Researcher: A histidine on a strand borders the mostly helical site on our target, an antibiotic biosynthesis monooxygenase from Burkholderiales.

The target sequence is: MTPGCTIIGNIHGRPEKREALLALLQTFITPTRQEPGCIEYQFHVSAGDPNHFMFYENWDSREVLAQHLAMPYLQPMIEREHELLARPVHIVHFEMLAPLQAVHPTDAPDGTNRADR

The starting minibinder, 82 residues long, is: SASASAETIDEIWKFIRRLAELFAGKKSNEAIDEVKDELRRFLRENPGEAELIRRRVRSYLRQLGVADPEFERALREVFGLD

Predicted starting complex, target first:
């Protein structure tokens, strides 16, 4: 089995920029879920802080993640970081110690649980 | 001008993705050096974007965290970072 990797993308927005930030972050969801090797891409807001957003992401490999982070549609986030964010994006990296659970028992166990399912 | 700038940025990220793929596939130093040289020429031909590109590549490397050290070193060398 080839376990993938998980990242937690923490995004702390400026309160007065919340609507603009939300609008931008939502544009990442569909194209990211369509990328080869994207297992899961979920967008969250903190239950305790309405300006703290989080992307929960599962990728087939660190190499696939490197391709994702180089996508041109992510450039507006970097470009507008000082305008929209109270602090820089903070990504926490994890290696999966166990493979993802298959959606169907007879399906291939790695990479079959896609974000767009 | 904005359209030209966007096209230049797109090309830079295509080069970065090509390099990431070559390092992931453990391709020869010759193949990697060829792409690095092509990227250096492209950067020389597009000097007006240099500071923007360096800032974005720094952000990319920060976001990668514990990346392939050879790949990270190659990007720092080509883009003149630290």
């Amino acid at each position: 089995m080839t376990p993938g990797c998980t990242i937690i993308g923490n995004i702390h927005g400026r309160p007065e920029k919340r609507e603009a930030l939300l609008a931008l972050l939502q544009t990442f969801i569909t194209p990211t879920r369509q990328e080869p090797g994207c297992i899961e891409y979920q967008f969250h807001v903190s239950a305790g802080d309405p300006n703290h957003f989080m992307f929960y992401e599962n990728w087939d490999s660190r190499e696939v993640l490197a391709q994702h982070l180089a996508m041109p549609y992510l450039q507006p986030m970097i470009e507008r970081e000082h305008e929209l964010l109270a602090r820089p994006v903070h990504i926490v990296h994890f290696e999966m110690l166990a493979p993802l659970q298959a959606v169907h028992p007879t399906d291939a166990p790695d990479g079959t649980n896609r974000a767009d399912r | 001008s904005a359209s030209a700038s966007a096209e230049t940025i797109d090309e830079i990220w295509k080069f970065i993705r090509r390099l990431a793929e070559l390092f992931a596939g453990k391709k020869s130093n010759e193949a990697i050096d060829e792409v690095k040289d092509e990227l250096r020429r492209f950067l020389r031909e597009n000097p007006g974007e240099a500071e923007l590109i360096r800032r974005r590549v720094r952000s990319y490397l920060r976001q990668l965290g514990v990346a392939d050290p050879e790949f990270e070193r190659a990007l720092r060398e080509v883009f003149g970072l630290d």

Modeller: Every structure and binding outcome here comes from computational prediction, not measurement. The binder's first helix sets Trp13 and Arg17 against target Ala70 and nearby residues. Its third helix contributes Arg56, Tyr60, Gln63 and Leu64, and the following loop reaches target Arg62. This design is our baseline until a better one replaces it, and all swaps are in the binder.

Researcher: Is Glu21Arg + Arg55Lys + Arg56Tyr + Arg62Ala a stronger or weaker binder than the baseline?

Modeller: Far weaker, by prediction, with no reliable placement on the target. Binder Arg56 originally lies against target Ile78, hydrogen-bonds to Gln75 and forms a salt bridge with Glu79, while the other three make little or no contact. Losing that arginine is a plausible cause, but four simultaneous swaps cannot establish it.

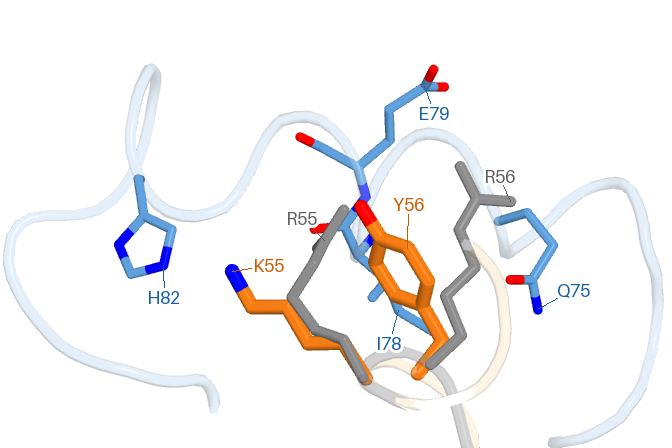
Arg56Tyr and Arg55Lys, old side chains gray and new ones orange, with target Gln75, Ile78 and Glu79 in blue. Throughout, dashed lines are the polar contacts of just the one model drawn; the text follows the consensus of the predictions, so the two can differ.

Researcher: Pick the word for binding with Ala24Tyr + Tyr60Phe + Gln63Ile + Ala67Phe: stronger or weaker?

Modeller: Stronger in the prediction, so this becomes the baseline. Binder Tyr24 covers target Arg62, Glu63 and Ala66, where alanine reaches only Glu63. Phe67 turns a glancing loop contact into packing against target Arg62, Leu65, Ala66, Leu69 and His93. Phe60 and Ile63 each give up a hydrogen bond, but both rest on target Leu69. More buried nonpolar surface probably helps, though no single swap can take the credit.

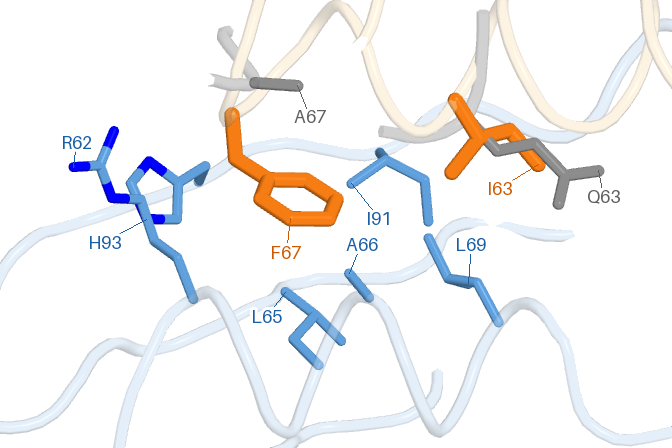
Ala67Phe and Gln63Ile with target Arg62, Leu65, Ala66, Leu69, Ile91 and His93.

Researcher: Would you expect Leu64Phe to destabilise the complex?

Modeller: No, it is likely stabilised, and the swap joins the baseline. At the end of the third helix, leucine only grazes target Ala66 and Leu69, whereas phenylalanine reaches Leu69, Ile78 and Ile91. The larger ring seems to fill this hydrophobic patch better, and binder Ile63 shifts toward target Ile78.

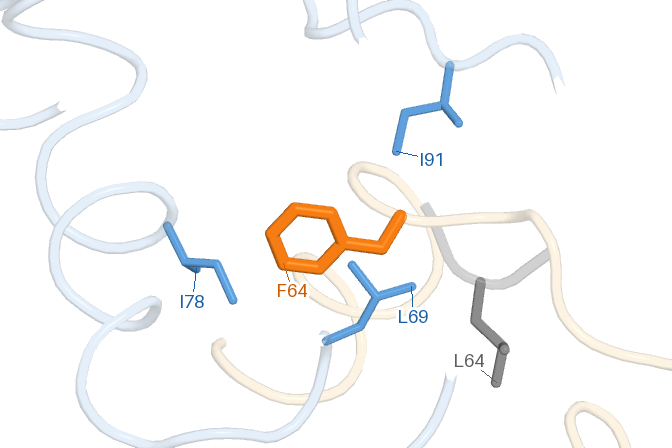
Leu64Phe with target Leu69, Ile78 and Ile91.

Researcher: Does Tyr24Ala make a stronger or weaker binder than that baseline?

Modeller: A much weaker one, as modelled. Alanine at this first-helix position touches target Arg62 but loses Glu63 and Ala66, and binder Arg17 and Val66 each lose a backbone hydrogen bond. This reversal suggests that the tyrosine helps seat the wider interface.

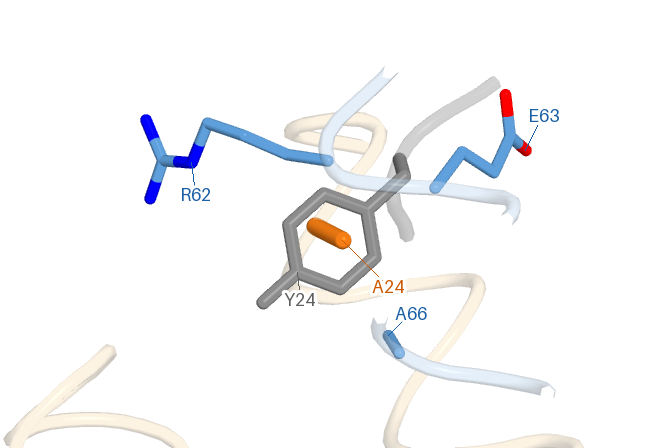
Tyr24Ala with target Arg62, Glu63 and Ala66.

Researcher: Which word fits binding with Tyr24Met, stronger or weaker?

Modeller: Weaker, by a large predicted margin. Methionine keeps target Glu63 and Ala66 but misses target Arg62, which also loses its salt bridge to binder Asp68. A flexible chain apparently cannot stand in for tyrosine's broad ring.

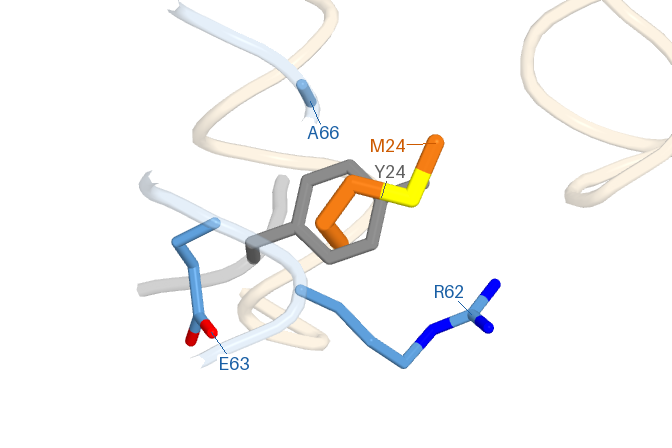
Tyr24Met beside target Arg62, Glu63 and Ala66.

Researcher: Should Ile63Arg destabilise the complex?

Modeller: No, stability likely stays about the same, and the baseline stands. Like isoleucine, arginine lies against target Ile78 and Val89, and it adds contact with Pro88 and a salt bridge to Glu81. Its long hydrocarbon stem may replace the packing, while the new charge pair brings no evident net gain.

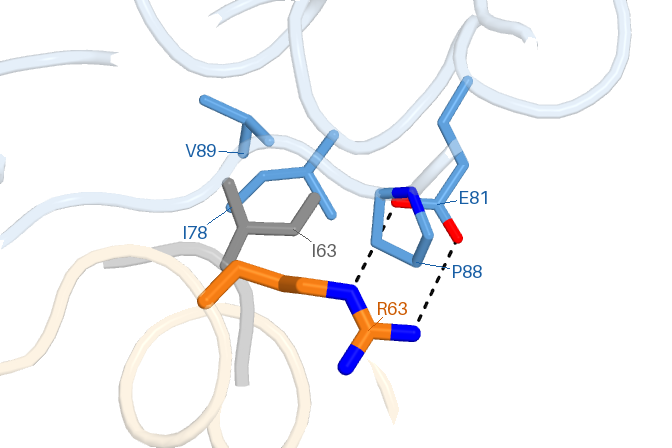
Ile63Arg with target Ile78, Glu81, Pro88 and Val89.

Researcher: Is the binder stronger or weaker with Arg62Val in its third helix?

Modeller: It is predicted to be weaker. In the baseline, binder Arg62 forms a salt bridge with target Glu81. Short, uncharged valine makes no lasting contact, so the missing charge pair is the likely cost.

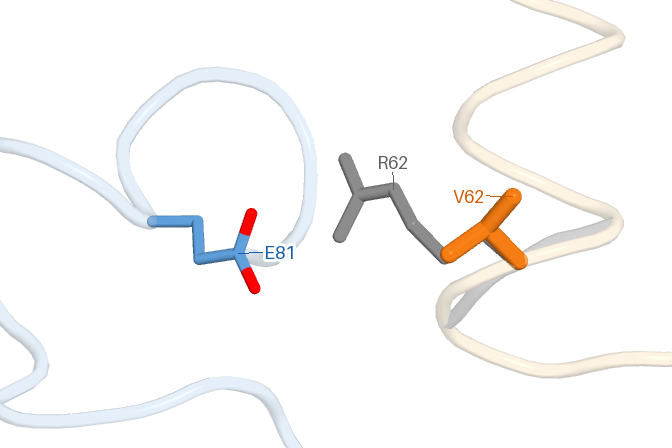
Binder Arg62Val with target Glu81.

Researcher: And the word for Arg62Tyr at the same position, stronger or weaker?

Modeller: Far weaker in computed binding. Tyrosine also forfeits the bridge to target Glu81, and binder Val66 loses contacts with target Arg62 and His93. Although binder Phe67 gains some packing, bulk at position 62 seems no substitute for positive charge.

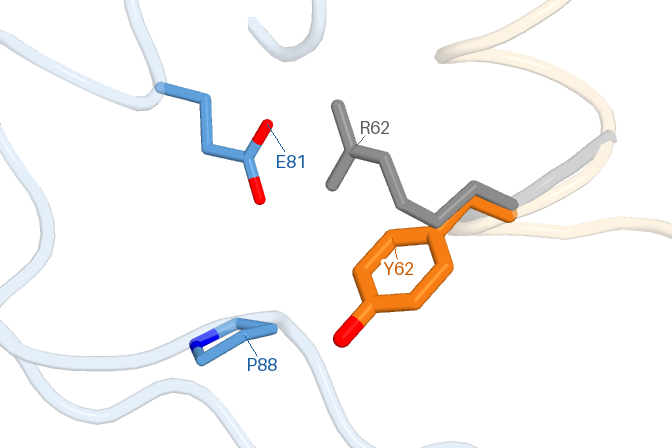
Binder Arg62Tyr with target Glu81 and Pro88.

Researcher: Would you expect Trp13Thr to destabilise the complex?

Modeller: Yes, it is likely destabilised. Tryptophan spans target Ala70 and Gln75 and hydrogen-bonds to the latter, while threonine retains only the packing on Gln75. Binder Arg17 also loses its bond to the target Ala70 backbone. Threonine is probably too small to cover this surface.

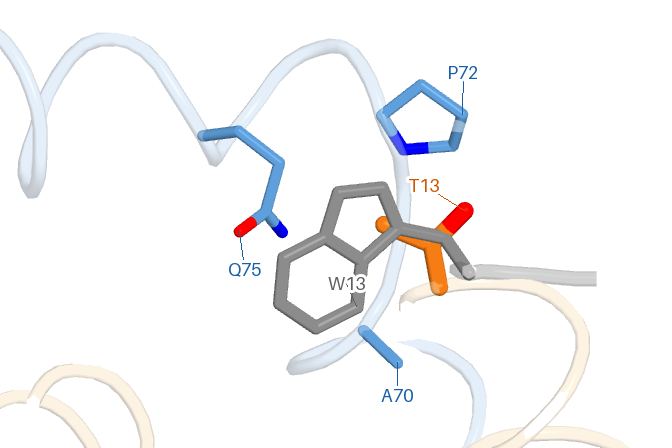
Trp13Thr with target Ala70, Pro72 and Gln75.

Researcher: Is Trp13Phe + Glu21Val + Tyr24Ala + Phe60Ser stronger or weaker than the baseline?

Modeller: Weaker, according to the prediction. Binder Ser60 hydrogen-bonds to target Gln75 but abandons the ring's contacts with Leu69, Ala70 and Ile78. Phe13 loses target Ala70, and Ala24 loses target Ala66. Val21 removes a negative charge beside target Glu63, which might explain why the drop is smaller than with Tyr24Ala alone, though the effects cannot be separated.

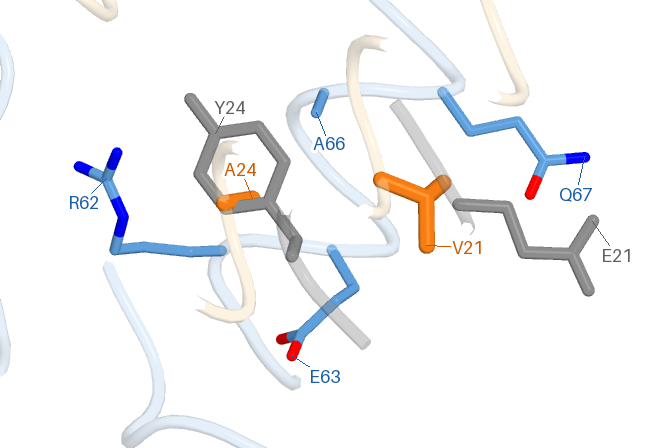
Tyr24Ala and Glu21Val with target Arg62, Glu63, Ala66 and Gln67.

Researcher: Choose a word for binding with Phe64Lys: stronger or weaker?

Modeller: Weaker, and the expected loss is large. The ring's contacts with target Leu69, Ile78 and Ile91 vanish, and lysine merely brushes His93. That hydrophobic patch presumably offers nothing to compensate for burying a charge.

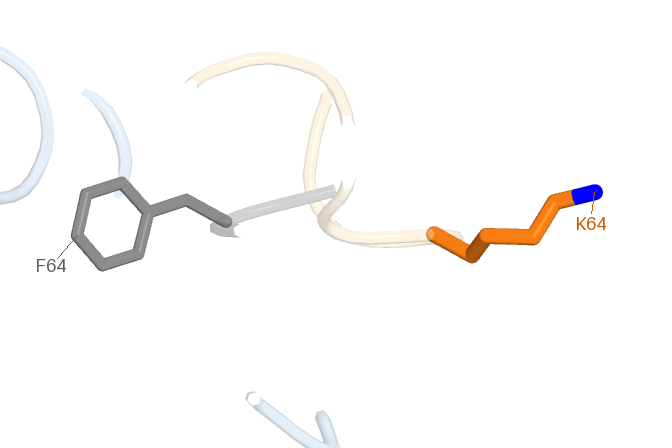
Phe64Lys, with no target residue near enough to be drawn.

Researcher: Would Arg62Ala + Val66Ser + Asp68Pro + Phe71Lys destabilise the complex?

Modeller: Yes, likely severely, and no dependable bound arrangement emerges. The swaps remove the side chains that form salt bridges with target Glu81 and Arg62, along with the valine lying against Ile91 and His93. Binder Phe71, in the fourth helix, has no stable target contact, so any effect there may come through the fold.

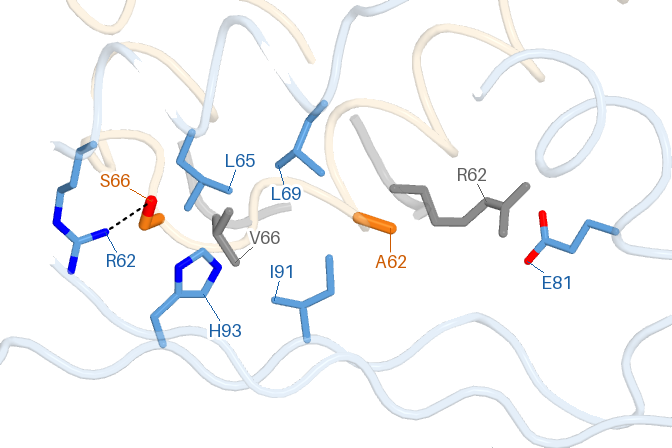
Binder Val66Ser and Arg62Ala with target Arg62, Glu81, Ile91 and His93.

Researcher: Is the Arg17Thr design a stronger or weaker binder than the baseline?

Modeller: Much weaker in the prediction, and this swap alone leaves the binder's position uncertain. Arg17 runs along target Gln67, Ala70 and Met71, hydrogen-bonding with Gln67 and the Ala70 backbone. Threonine probably lacks the reach, and its branched side chain also suits a helix less well.

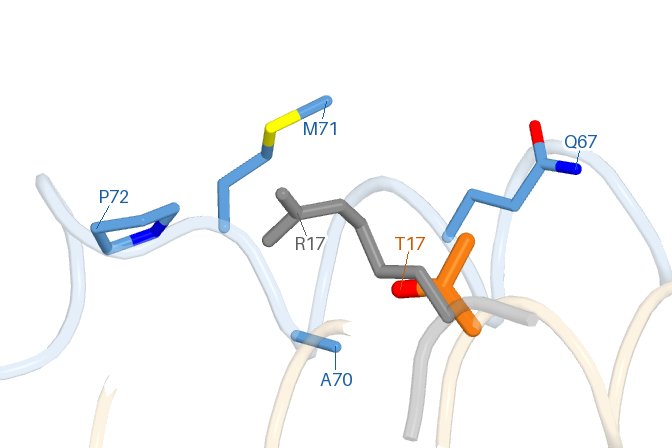
Arg17Thr with target Gln67, Ala70, Met71 and Pro72.

Researcher: Stronger or weaker: which describes binding with Phe67Ile?

Modeller: Weaker, as computed. The loop's phenylalanine rests on target Ala66 and Leu69, but isoleucine meets target Arg62 instead. That arginine loses its hydrogen bond with binder Val66 and its salt bridge with Asp68. Shape appears to matter here as well as hydrophobicity.

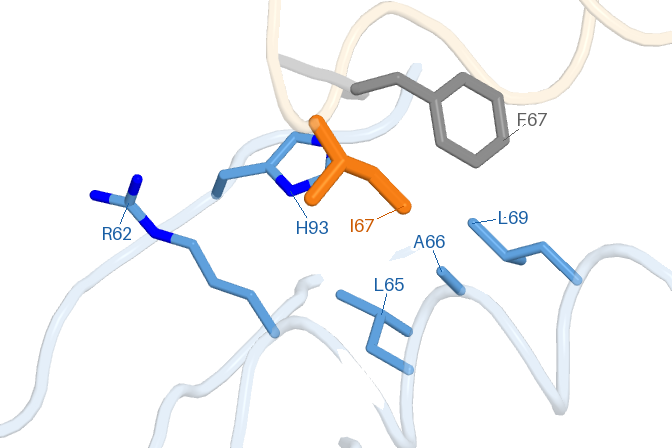
Phe67Ile with target Arg62, Leu65, Ala66, Leu69 and His93.

Researcher: Do you expect Gly25Arg + Ser59Ile + Ile63Trp + Asp68Glu to destabilise the complex?

Modeller: No, stability is likely about unchanged, so the baseline stays. Binder Arg25 pairs with target Glu63, Ile59 meets target Ile78, and Trp63 spreads across the hydrophobic patch. However, binder Phe64 loses target Ile78 and Ile91, and Glu68 drops the bridge to target Arg62. The gains and losses may cancel, with the two rings competing for one surface.

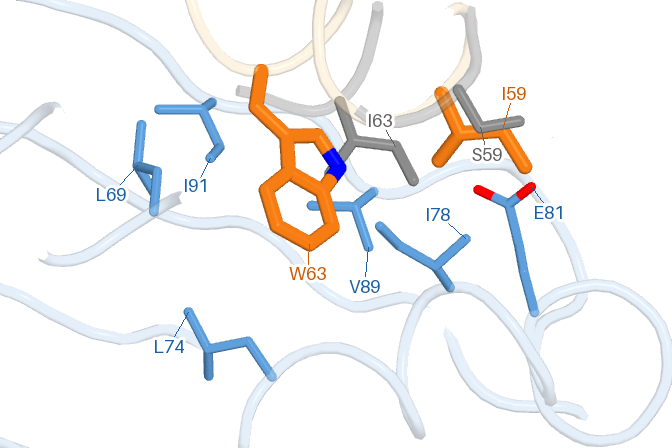
Ile63Trp and Ser59Ile with target Leu69, Leu74, Ile78, Val89 and Ile91.

Researcher: Is Ser3Ala + Trp13Phe + Val66Gly + Asp82Asn stronger or weaker than the baseline?

Modeller: Stronger by prediction, and all four swaps are carried forward. Binder Phe13 still covers target Ala70 and Gln75, without tryptophan's hydrogen bond. Gly66 gives up nearly all of valine's contacts, and positions 3 and 82 make no lasting ones. Elsewhere, binder Arg56 regains target Gln75 and Ile78, and Phe67 picks up target Leu65. Glycine may let the loop settle, but the contacts do not single out a cause.

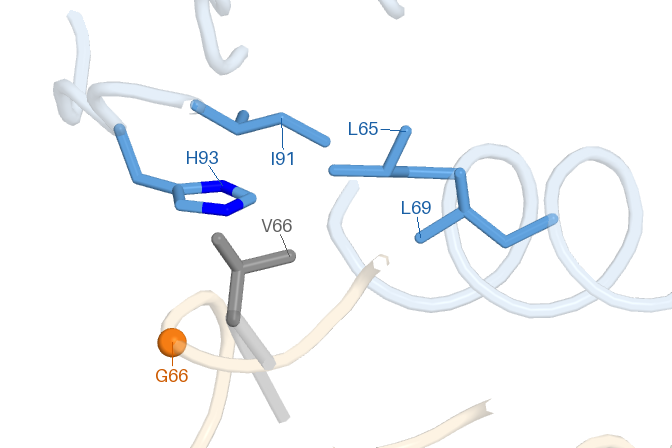
Val66Gly with target Leu65, Leu69, Ile91 and His93.

Researcher: Pick the word for binding with Thr8Val: stronger or weaker?

Modeller: Neither; predicted binding is about equal, and the swap is not kept. At this first-helix position, neither side chain engages the target consistently.

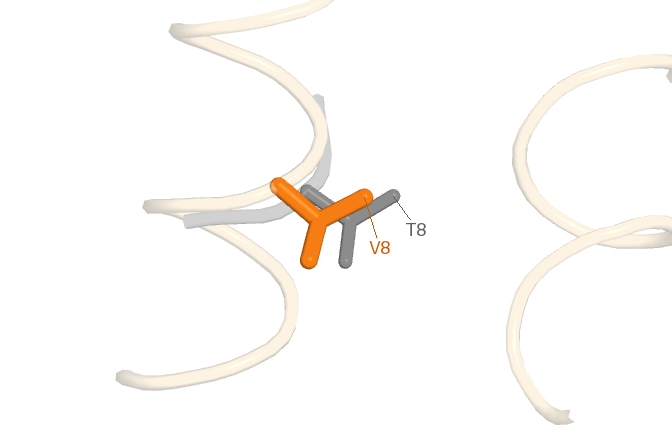
Thr8Val, with no target residue close enough to show.

Researcher: Would you expect Arg17Ile + Phe60His + Phe64Leu + Gly65Ala to destabilise the complex?

Modeller: Yes, it is likely greatly destabilised, with no trustworthy pose. The design removes Arg17's long polar side chain and replaces both phenylalanines on target Leu69 and Ile78. It also alters Gly65, which has a backbone hydrogen bond with target His93. Given Arg17Thr, losing the arginine could be enough, but any of the four may contribute.

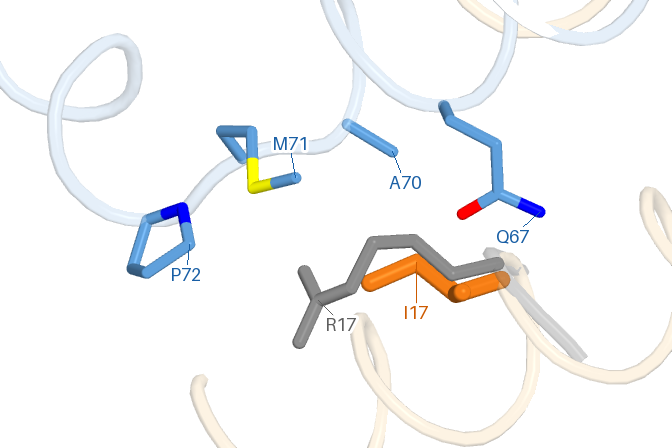
Arg17Ile with target Gln67, Ala70, Met71 and Pro72.

Researcher: Which design comes out best overall?

Modeller: The one carrying Ser3Ala + Trp13Phe + Ala24Tyr + Tyr60Phe + Gln63Ile + Leu64Phe + Val66Gly + Ala67Phe + Asp82Asn. It is predicted to bind far better than the start, with a confidently modelled interface.

Its sequence is: SAAASAETIDEIFKFIRRLAELFYGKKSNEAIDEVKDELRRFLRENPGEAELIRRRVRSFLRIFGGFDPEFERALREVFGLN

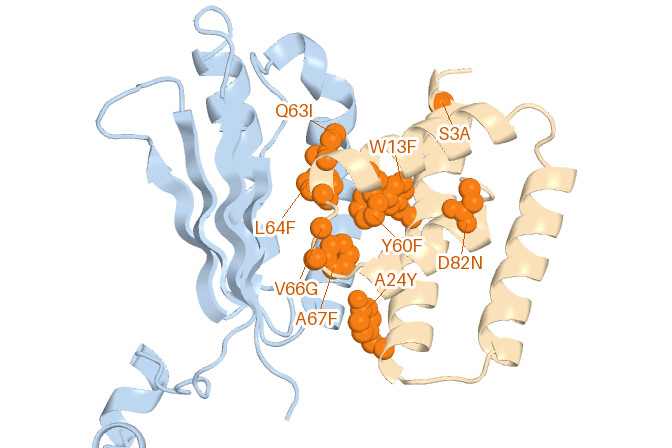
The whole final complex, target pale blue and binder pale orange, with side chains that differ from the start as orange spheres.

Researcher: What does this target want from a binder?

Modeller: The predictions favor aromatic rings over its hydrophobic surface. Binder Phe60, Phe64 and Phe67 surround target Leu69, and the first two also cover Ile78. On the first helix, they favor Tyr24 against target Arg62 and Glu63, a ring at position 13 over target Ala70 and Gln75, and Arg17 reaching the target Ala70 backbone. Complementary charges complete the interface, with binder Arg56, Arg62 and Asp68 pairing with target Glu79, Glu81 and Arg62, respectively.

Binder position 63 is more tolerant, accepting isoleucine or arginine. The predictions argue against threonine at 13 or 17, alanine or methionine at 24, losing the positive charge at 62, lysine at 64 and isoleucine at 67. Extra bulk seems worthwhile only where it covers open target surface without displacing a well-seated neighbour.